The binder, a nanobody, covers a mostly hydrophobic surface on a DUF1748-domain-containing protein from Agaricomycotina. That surface takes in the start of the target chain, the helix that follows, and a second helical stretch further along.

Target sequence: MVFGRLIHFTFDALAVSTILAGVKKTTGFSPATDLIPDSSIKSITDSYLGAGTTIFDIVSGQVVTSQYFKRS

Starting nanobody: QVQLVESGGGLVQAGGSLRLSCAASGRTDSTHFMGWFRRAPGKEREFVATIDWLVDITFYTDSVKGRFTISRDHAKNTVSLQMNSLRPEDTAVYYCAAAAYDPDSPGYEYKEYWGQGTRVTVSA

Folding the sequences together gives this model.
């Protein structure tokens, strides 16, 4: 499958970005993407980090309304 | 099942521009990637550009960066490739391709869909 490497890359990138969104909400620290010298790579990285935040927020909203999760 | 139809190929002089279009139809609601590959005479098919539809991120092969721009029209399920500063080495049959999750498949299997190709010839 010619898209296989891209599919694996995007799932890995989204998973890492979602974890980092949780880290940012817990610690206040986020990746220092200004250190990335290639502007295309920086843009892609920032886009995945933004998507991770969106995924985190969606999952959080579904969790707080789900009968399978409780407040701790 | 996704059907892909390319358009916009043709003959152009070096330094010129062409815009390719690919329309997707059928069961397009689970499309993840949509983009372009090309096959030059005597060569293997190579990646050109794609859009990750989940995050709206574009990817390009190095030889086309800065010259080609991929874009999408969400309302029409259409992907376009704007090809500027064309060179004779860009001569190829350009194929639209898509990767989509099949909701009827038991598991997380992606299916690939291909158009028939559109010929681009860049003369010196």
């Amino acid at each position: 499958m010619v898209f296989g490497r891209l599919i694996h890359f995007t799932f890995d990138a989204l998973a890492v970005s979602t974890i980092l969104a949780g880290v940012k909400k817990t610690t206040g620290f986020s990746p220092a993407t200004d250190l990335i010298p290639d502007s295309s790579i920086k843009s892609i990285t920032d886009s995945y980090l933004g998507a991770g935040t969106t995924i985190f927020d969606i999952v959080s909203g579904q969790v707080v309304t789900s009968q399978y999760f409780k407040r701790s | 099942q996704v059907q892909l139809v390319e358009s916009g190929g043709g003959l152009v002089q070096a330094g010129g521009s062409l815009r390719l279009s690919c329309a997707a139809s059928g069961r397009t609601d689970s499309t993840h990637f949509m983009g372009w590959f090309r096959r030059a005479p005597g060569k293997e098919r190579e990646f050109v550009a794609t859009i990750d539809w989940l995050v709206d991120i574009t990817f390009y092969t190095d030889s086309v960066k800065g010259r080609f721009t991929i874009s999408r029209d969400h309302a029409k399920n259409t992907v376009s490739l704007q090809m500027n500063s064309l060179r004779p080495e860009d001569t190829a049959v350009y194929y639209c391709a898509a990767a989509a999750y099949d909701p009827d498949s038991p598991g997380y299997e992606y299916k690939e869909y291909w158009g028939q190709g559109t010929r681009v010839t860049v003369s010196a």

Nothing here is measured; the structures and binding outcomes are all predictions. Residues are numbered sequentially along each chain, without an antibody numbering scheme. Every substitution is in the binder, and each variant is compared with the template, the best design up to that point.

## Variant 1: F59Y

F59, in CDR2, rests against target L6, F9, I44 and Y48. Is predicted binding better after F59Y, or not?

Result: Not better; about the same. The added hydroxyl hydrogen-bonds to target Y48, but the contact with target F9 goes, so gain and loss may cancel. The starting design remains the template.

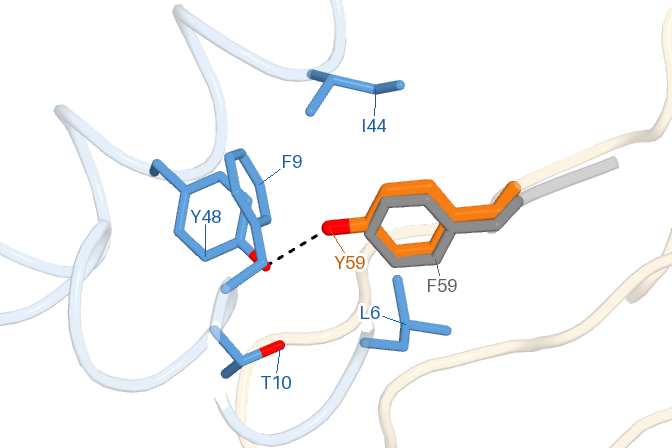
F59Y is shown with the old side chain in gray, the new one in orange, and target L6, F9, T10, I44 and Y48 in blue. Dashes in these pictures mark polar contacts in a single prediction; the discussion ignores those that don't recur across predictions.

## Variant 2: I57A

I57, in CDR2, lies across target I44, S47 and Y48 on the second helix. Does I57A leave binding unchanged?

Result: No, predicted binding goes up. Alanine touches only target Y48, while binder H32 gains a contact with target T10. The branched isoleucine may crowd the helix, with a methyl group allowing a better fit. I57A is carried forward.

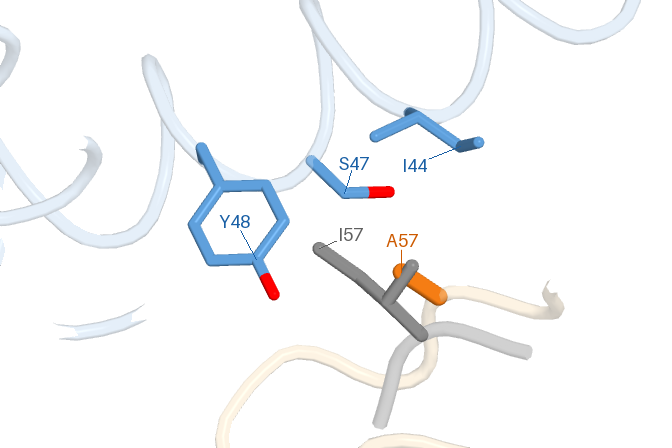
I57A is shown beside target I44, S47 and Y48.

## Variant 3: D52G

In this template, D52 of CDR2 hydrogen-bonds to target T10 and Y48. So if I introduce D52G, does binding go down?

Result: Yes, it is predicted to drop sharply, and no reliable bound structure emerges. Glycine removes a carboxylate suited to bridging hydroxyls on the two target helices, and it may also loosen the loop. D52 stays.

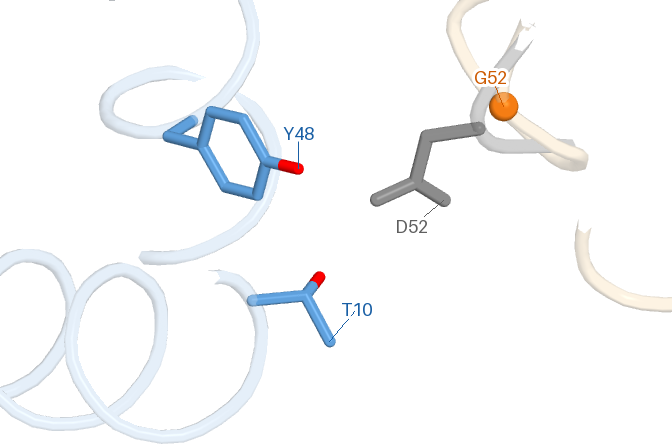
D52G is overlaid on the earlier design's pose, with target T10 and Y48.

## Variant 4: D56E, F59Y, K111R

In CDR2, D56 grazes target S47, and F59 meets target L6, F9, I44 and Y48. K111, in CDR3, just reaches target M1. Could D56E, F59Y and K111R together weaken the interaction?

Result: Yes, they are expected to weaken it. E56 and R111 remain marginal contacts. Y59 hydrogen-bonds to target Y48, but D52 loses its bond to that residue, and F33 and V55 lose target T10 and A51, respectively. These losses may matter, though no single substitution can be blamed. None is kept.

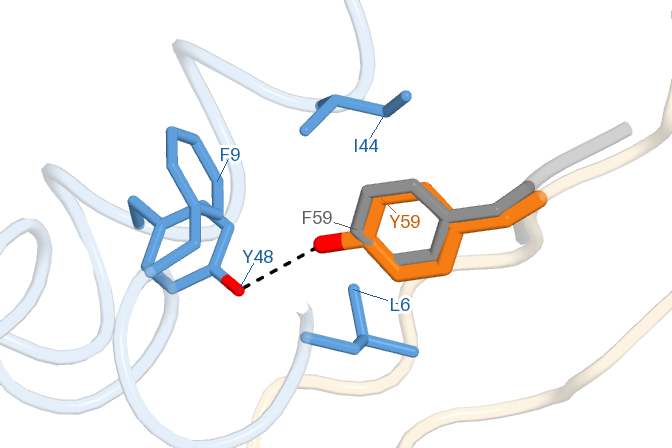
F59Y is shown among target L6, F9, I44 and Y48.

## Variant 5: F59Y, Y101L

F59 still sits against target L6, F9, I44 and Y48, while Y101, in CDR3, has no consistent target contact. Is predicted binding better after F59Y and Y101L, or not?

Result: Better, yes. Y59 again takes over the bond to target Y48 from D52, and L101 finds no lasting partner. Binder T50 gains target F3 and L6, and L54 gains target T10, while H32 and V55 each give up some packing. Y101L may act indirectly, but it is never tested alone. Both substitutions enter the template.

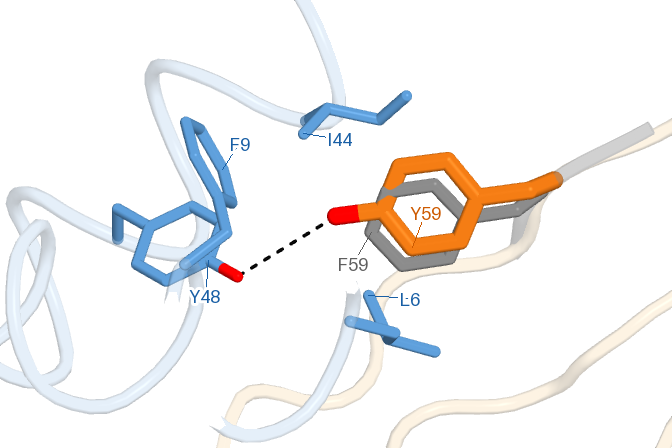
F59Y appears with target L6, F9, I44 and Y48.

## Variant 6: F33V, T50I, A97L

F33, in CDR1, covers target F3, L6, I7 and T10. T50, in CDR2, touches target F3 and L6, and A97, in CDR3, also meets F3. Do F33V, T50I and A97L leave binding unchanged?

Result: No, predicted binding falls steeply, and the nanobody cannot be placed with confidence. Removing one ring and enlarging two other side chains probably distorts the pocket around target F3, though the effects cannot be separated. The template stands.

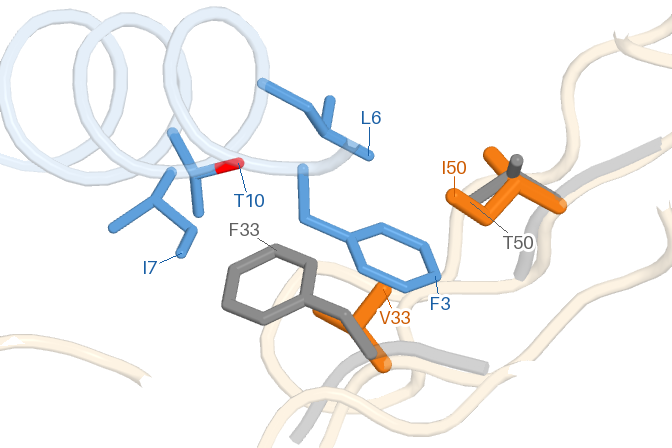
F33V and T50I are laid onto the earlier design's pose, with target F3, L6, I7 and T10.

## Variant 7: Y110F

Y110, in CDR3, leans on target M1, I7 and F11. So if I introduce Y110F, does binding go down?

Result: Yes, it drops in the prediction. Phenylalanine keeps target I7 and F11 but loses M1, and binder T50 loses target L6. The missing hydroxyl may help seat the ring near the start of the target chain. Y110 is retained.

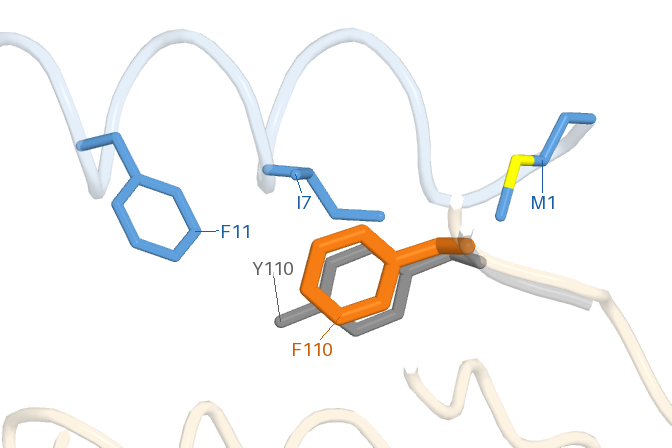
Y110F is shown against target M1, I7 and F11.

## Variant 8: D56S

D56 only brushes target S47. Could D56S weaken the interaction with the target?

Result: Yes, the modelled interaction is weaker. Serine brushes the same residue, so the contacts do not explain the loss. Aspartate may help shape the CDR2 loop, and it stays in the template.

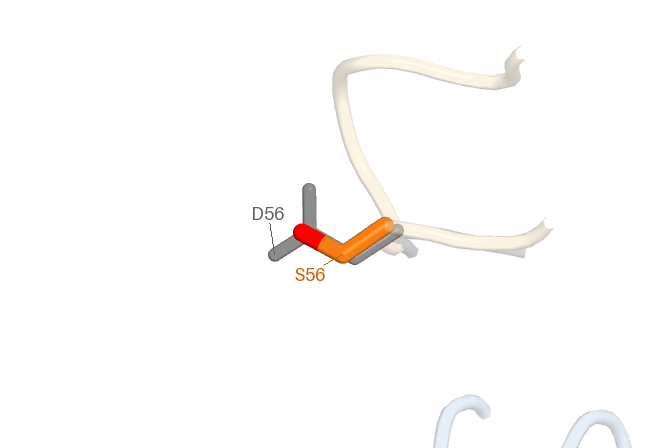
D56S is shown with no target residue close enough to draw.

## Variant 9: W53L, D56E, T58F

Within CDR2, W53 has no stable target contact, D56 skims target S47, and T58 skims target I44. Is predicted binding better after W53L, D56E and T58F, or not?

Result: Better, yes. The E56 backbone hydrogen-bonds to target S47, while L53 and F58 add no contacts. In CDR1, H32 now packs against target I7 and T10 and hydrogen-bonds to T10, although F33 and T50 lose some packing. The loops may settle more favorably as a group. All three substitutions are carried forward.

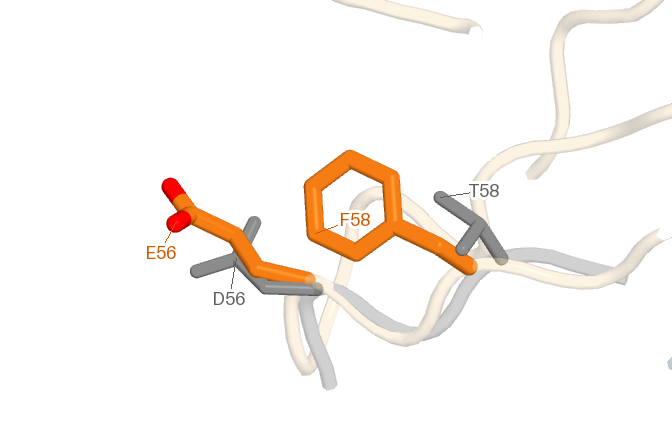
D56E and T58F are shown with no target residue near enough to include.

## Variant 10: A57Y, A97V, A98I

A57 contacts target Y48. In CDR3, A97 sits against target F3, which A98 scarcely reaches. Do A57Y, A97V and A98I leave binding unchanged?

Result: No, computed binding is far worse, with no dependable pose. All three substitutions replace a methyl group with something bulkier, so crowding is plausible, though its location is unresolved. The alanines stay.

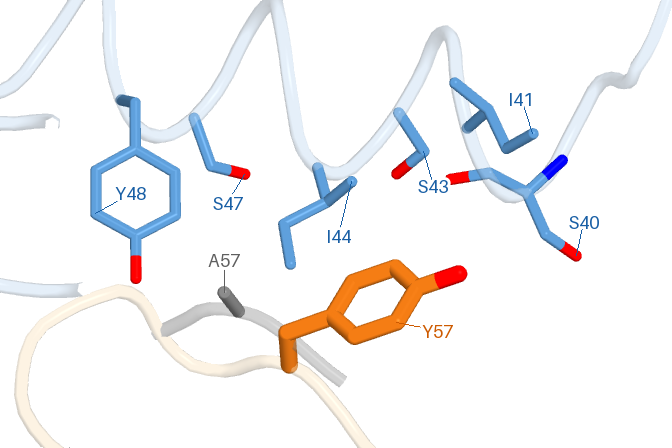
A57Y is shown with target S40, I41, S43, I44, S47 and Y48.

## Variant 11: T50V

T50 now makes only glancing contact with target F3 and L6. So if I introduce T50V, swapping a hydroxyl for a methyl, does binding go down?

Result: Yes, it is predicted to drop. Valine packs against target F3, and F33 and Y110 gain target T10 and F11, respectively. However, H32 loses target I7 and its hydrogen bond to T10, which may outweigh the extra packing. T50 is kept.

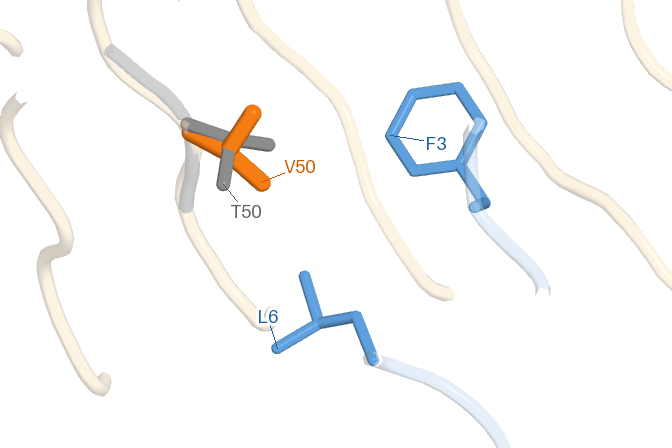
T50V is shown next to target F3 and L6.

## Variant 12: E56D

E56 hydrogen-bonds to target S47 through its backbone. Could E56D, a return to the starting residue, weaken the interaction?

Result: Unlikely; it is predicted to strengthen it. The backbone bond persists, and the contacts offer no explanation. Perhaps the shorter acidic side chain supports the loop better. This also suggests that variant 9 owes its gain to W53L, T58F or both. D56 returns to the template.

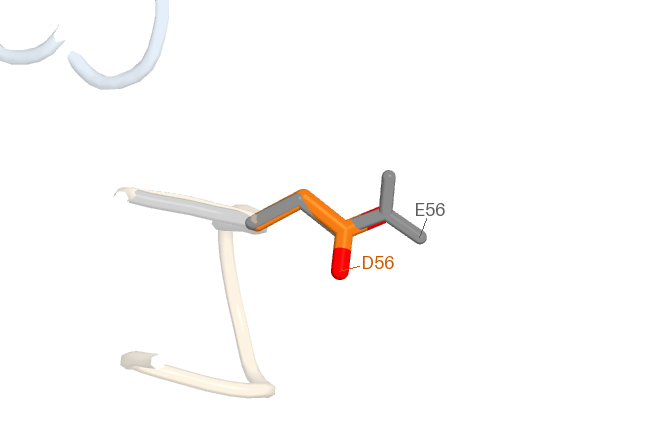
E56D is shown without target residues, as none lies close enough.

## Variant 13: F33L, A98I

F33 presses against target F3, L6 and I7, while A98 grazes target F3. Is predicted binding better after F33L and A98I, or not?

Result: Not better; it's worse. L33 keeps the same partners and I98 remains peripheral. Binder L54 gains target T10 and F11, but H32 loses target F11 and A57 loses target Y48. Leucine may fill the space less well than a ring, or isoleucine may displace the loops. Neither is kept.

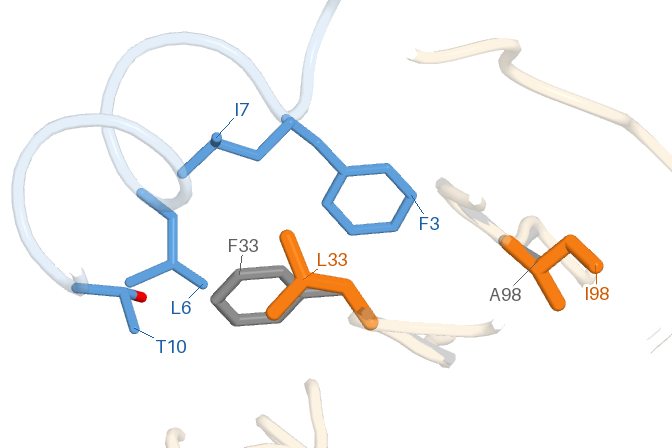
F33L and A98I are shown with target F3, L6, I7 and T10.

## Variant 14: A57I

A57 rests on target Y48 alone. Does A57I, which restores the starting residue, leave binding unchanged?

Result: No, predicted binding goes down a great deal. Isoleucine again reaches target I44, S47 and Y48, but two hydrogen bonds disappear: H32 to target T10, and D52 to target Y48, a bond the template has regained. V55 also loses target A51. As variant 2 suggests, bulk here may keep the rest of the interface from closing. A57 stays.

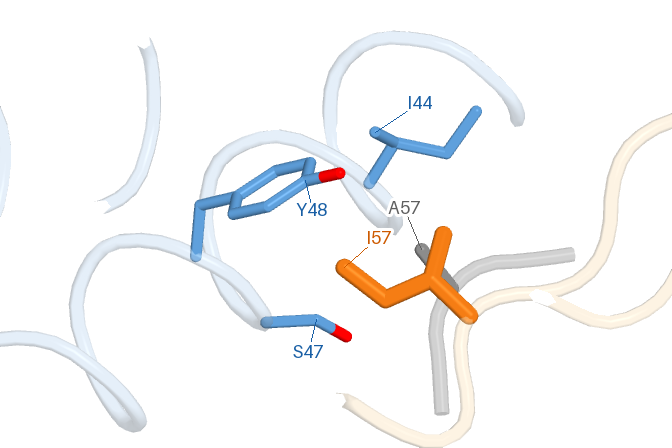
A57I is shown alongside target I44, S47 and Y48.

## Variant 15: H32F, V55F, Y110F

H32 touches target I7, T10 and F11 and hydrogen-bonds to T10. V55, in CDR2, fits among target L14, Y48 and A51, and Y110 meets target M1 and I7. Could H32F, V55F and Y110F weaken the interaction?

Result: Yes, severely in the prediction, which yields no trustworthy pose. Y110F is unfavorable alone in variant 7, the F32 side chain cannot hydrogen-bond, and F55 may overfill its site. Their individual shares are unknown, and the template is unchanged.

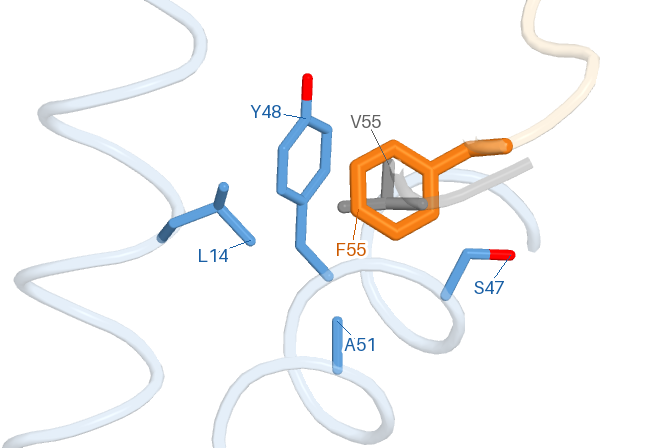
V55F is shown among target L14, S47, Y48 and A51.

## Variant 16: D56G

The D56 backbone hydrogen-bonds to target S47. So if I introduce D56G, does binding go down?

Result: Yes, a large drop is predicted. The backbone bond goes, and H32 loses target I7 and its bond to T10, although V55 gains target S47 and A57 gains target I44. Flexible glycine may let CDR2 shift, consistent with a shaping role that serine and glutamate also fill less well than aspartate. D56 stays.

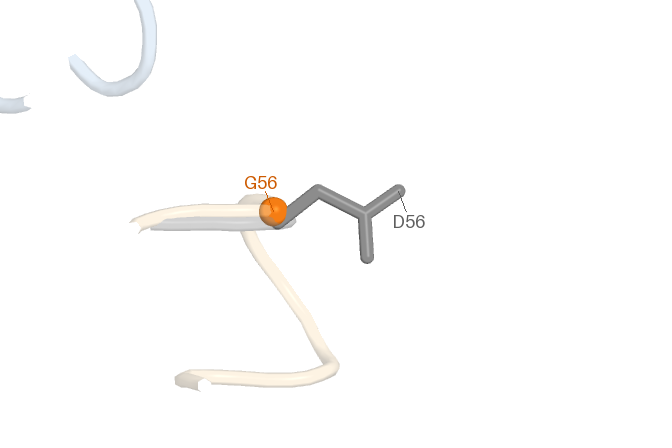
D56G is shown with no target residue within drawing distance.

## What does this target want from a binder?

The best design overall is variant 12, which carries W53L, I57A, T58F, F59Y and Y101L. It is predicted to bind far better than the starting nanobody, with a confidently modelled interface.

Final sequence: QVQLVESGGGLVQAGGSLRLSCAASGRTDSTHFMGWFRRAPGKEREFVATIDLLVDAFYYTDSVKGRFTISRDHAKNTVSLQMNSLRPEDTAVYYCAAAALDPDSPGYEYKEYWGQGTRVTVSA

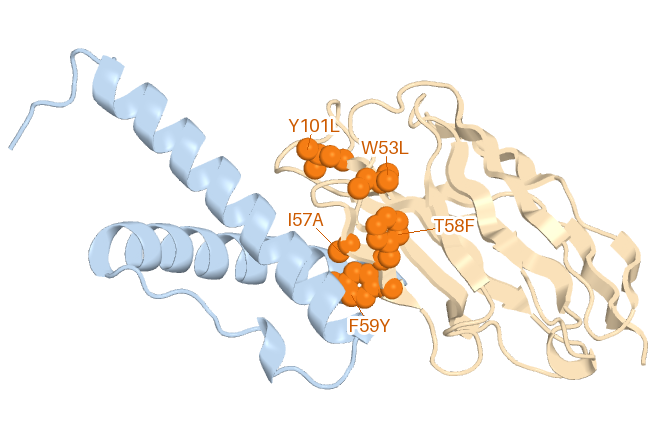
The final complex shows the target in pale blue and the binder in pale orange, with side chains that differ from the start as orange spheres.

The predictions favor a hydrophobic cradle for target V2 and F3, built from binder F33, F37, T50, A97, A99 and W114. Binder E112 hydrogen-bonds to the target backbone there, and Y110 covers target M1 and I7. F37, A99, E112 and W114 are never varied, so their roles rest on modelled contacts alone.

Across the two helices, the predictions favor side chains that can hydrogen-bond to target T10 and Y48: H32 and D52, joined by Y59, whose hydroxyl brings no clear gain alone. Nearby, the best design has a compact valine at 55, a small alanine at 57, and aspartate at 56, whose backbone bonds to target S47. L53, F58 and L101 arrive in favorable combinations but have little or no target contact.

The predictions disfavor glycine at binder positions 52 and 56, bulk at 57, and loss of the hydroxyl at 50 or 110. Combinations that shrink F33 or enlarge V55, A97 or A98 also fare poorly. Extra hydrophobic contact appears to be a poor trade when it costs the hydrogen bond from H32 to target T10.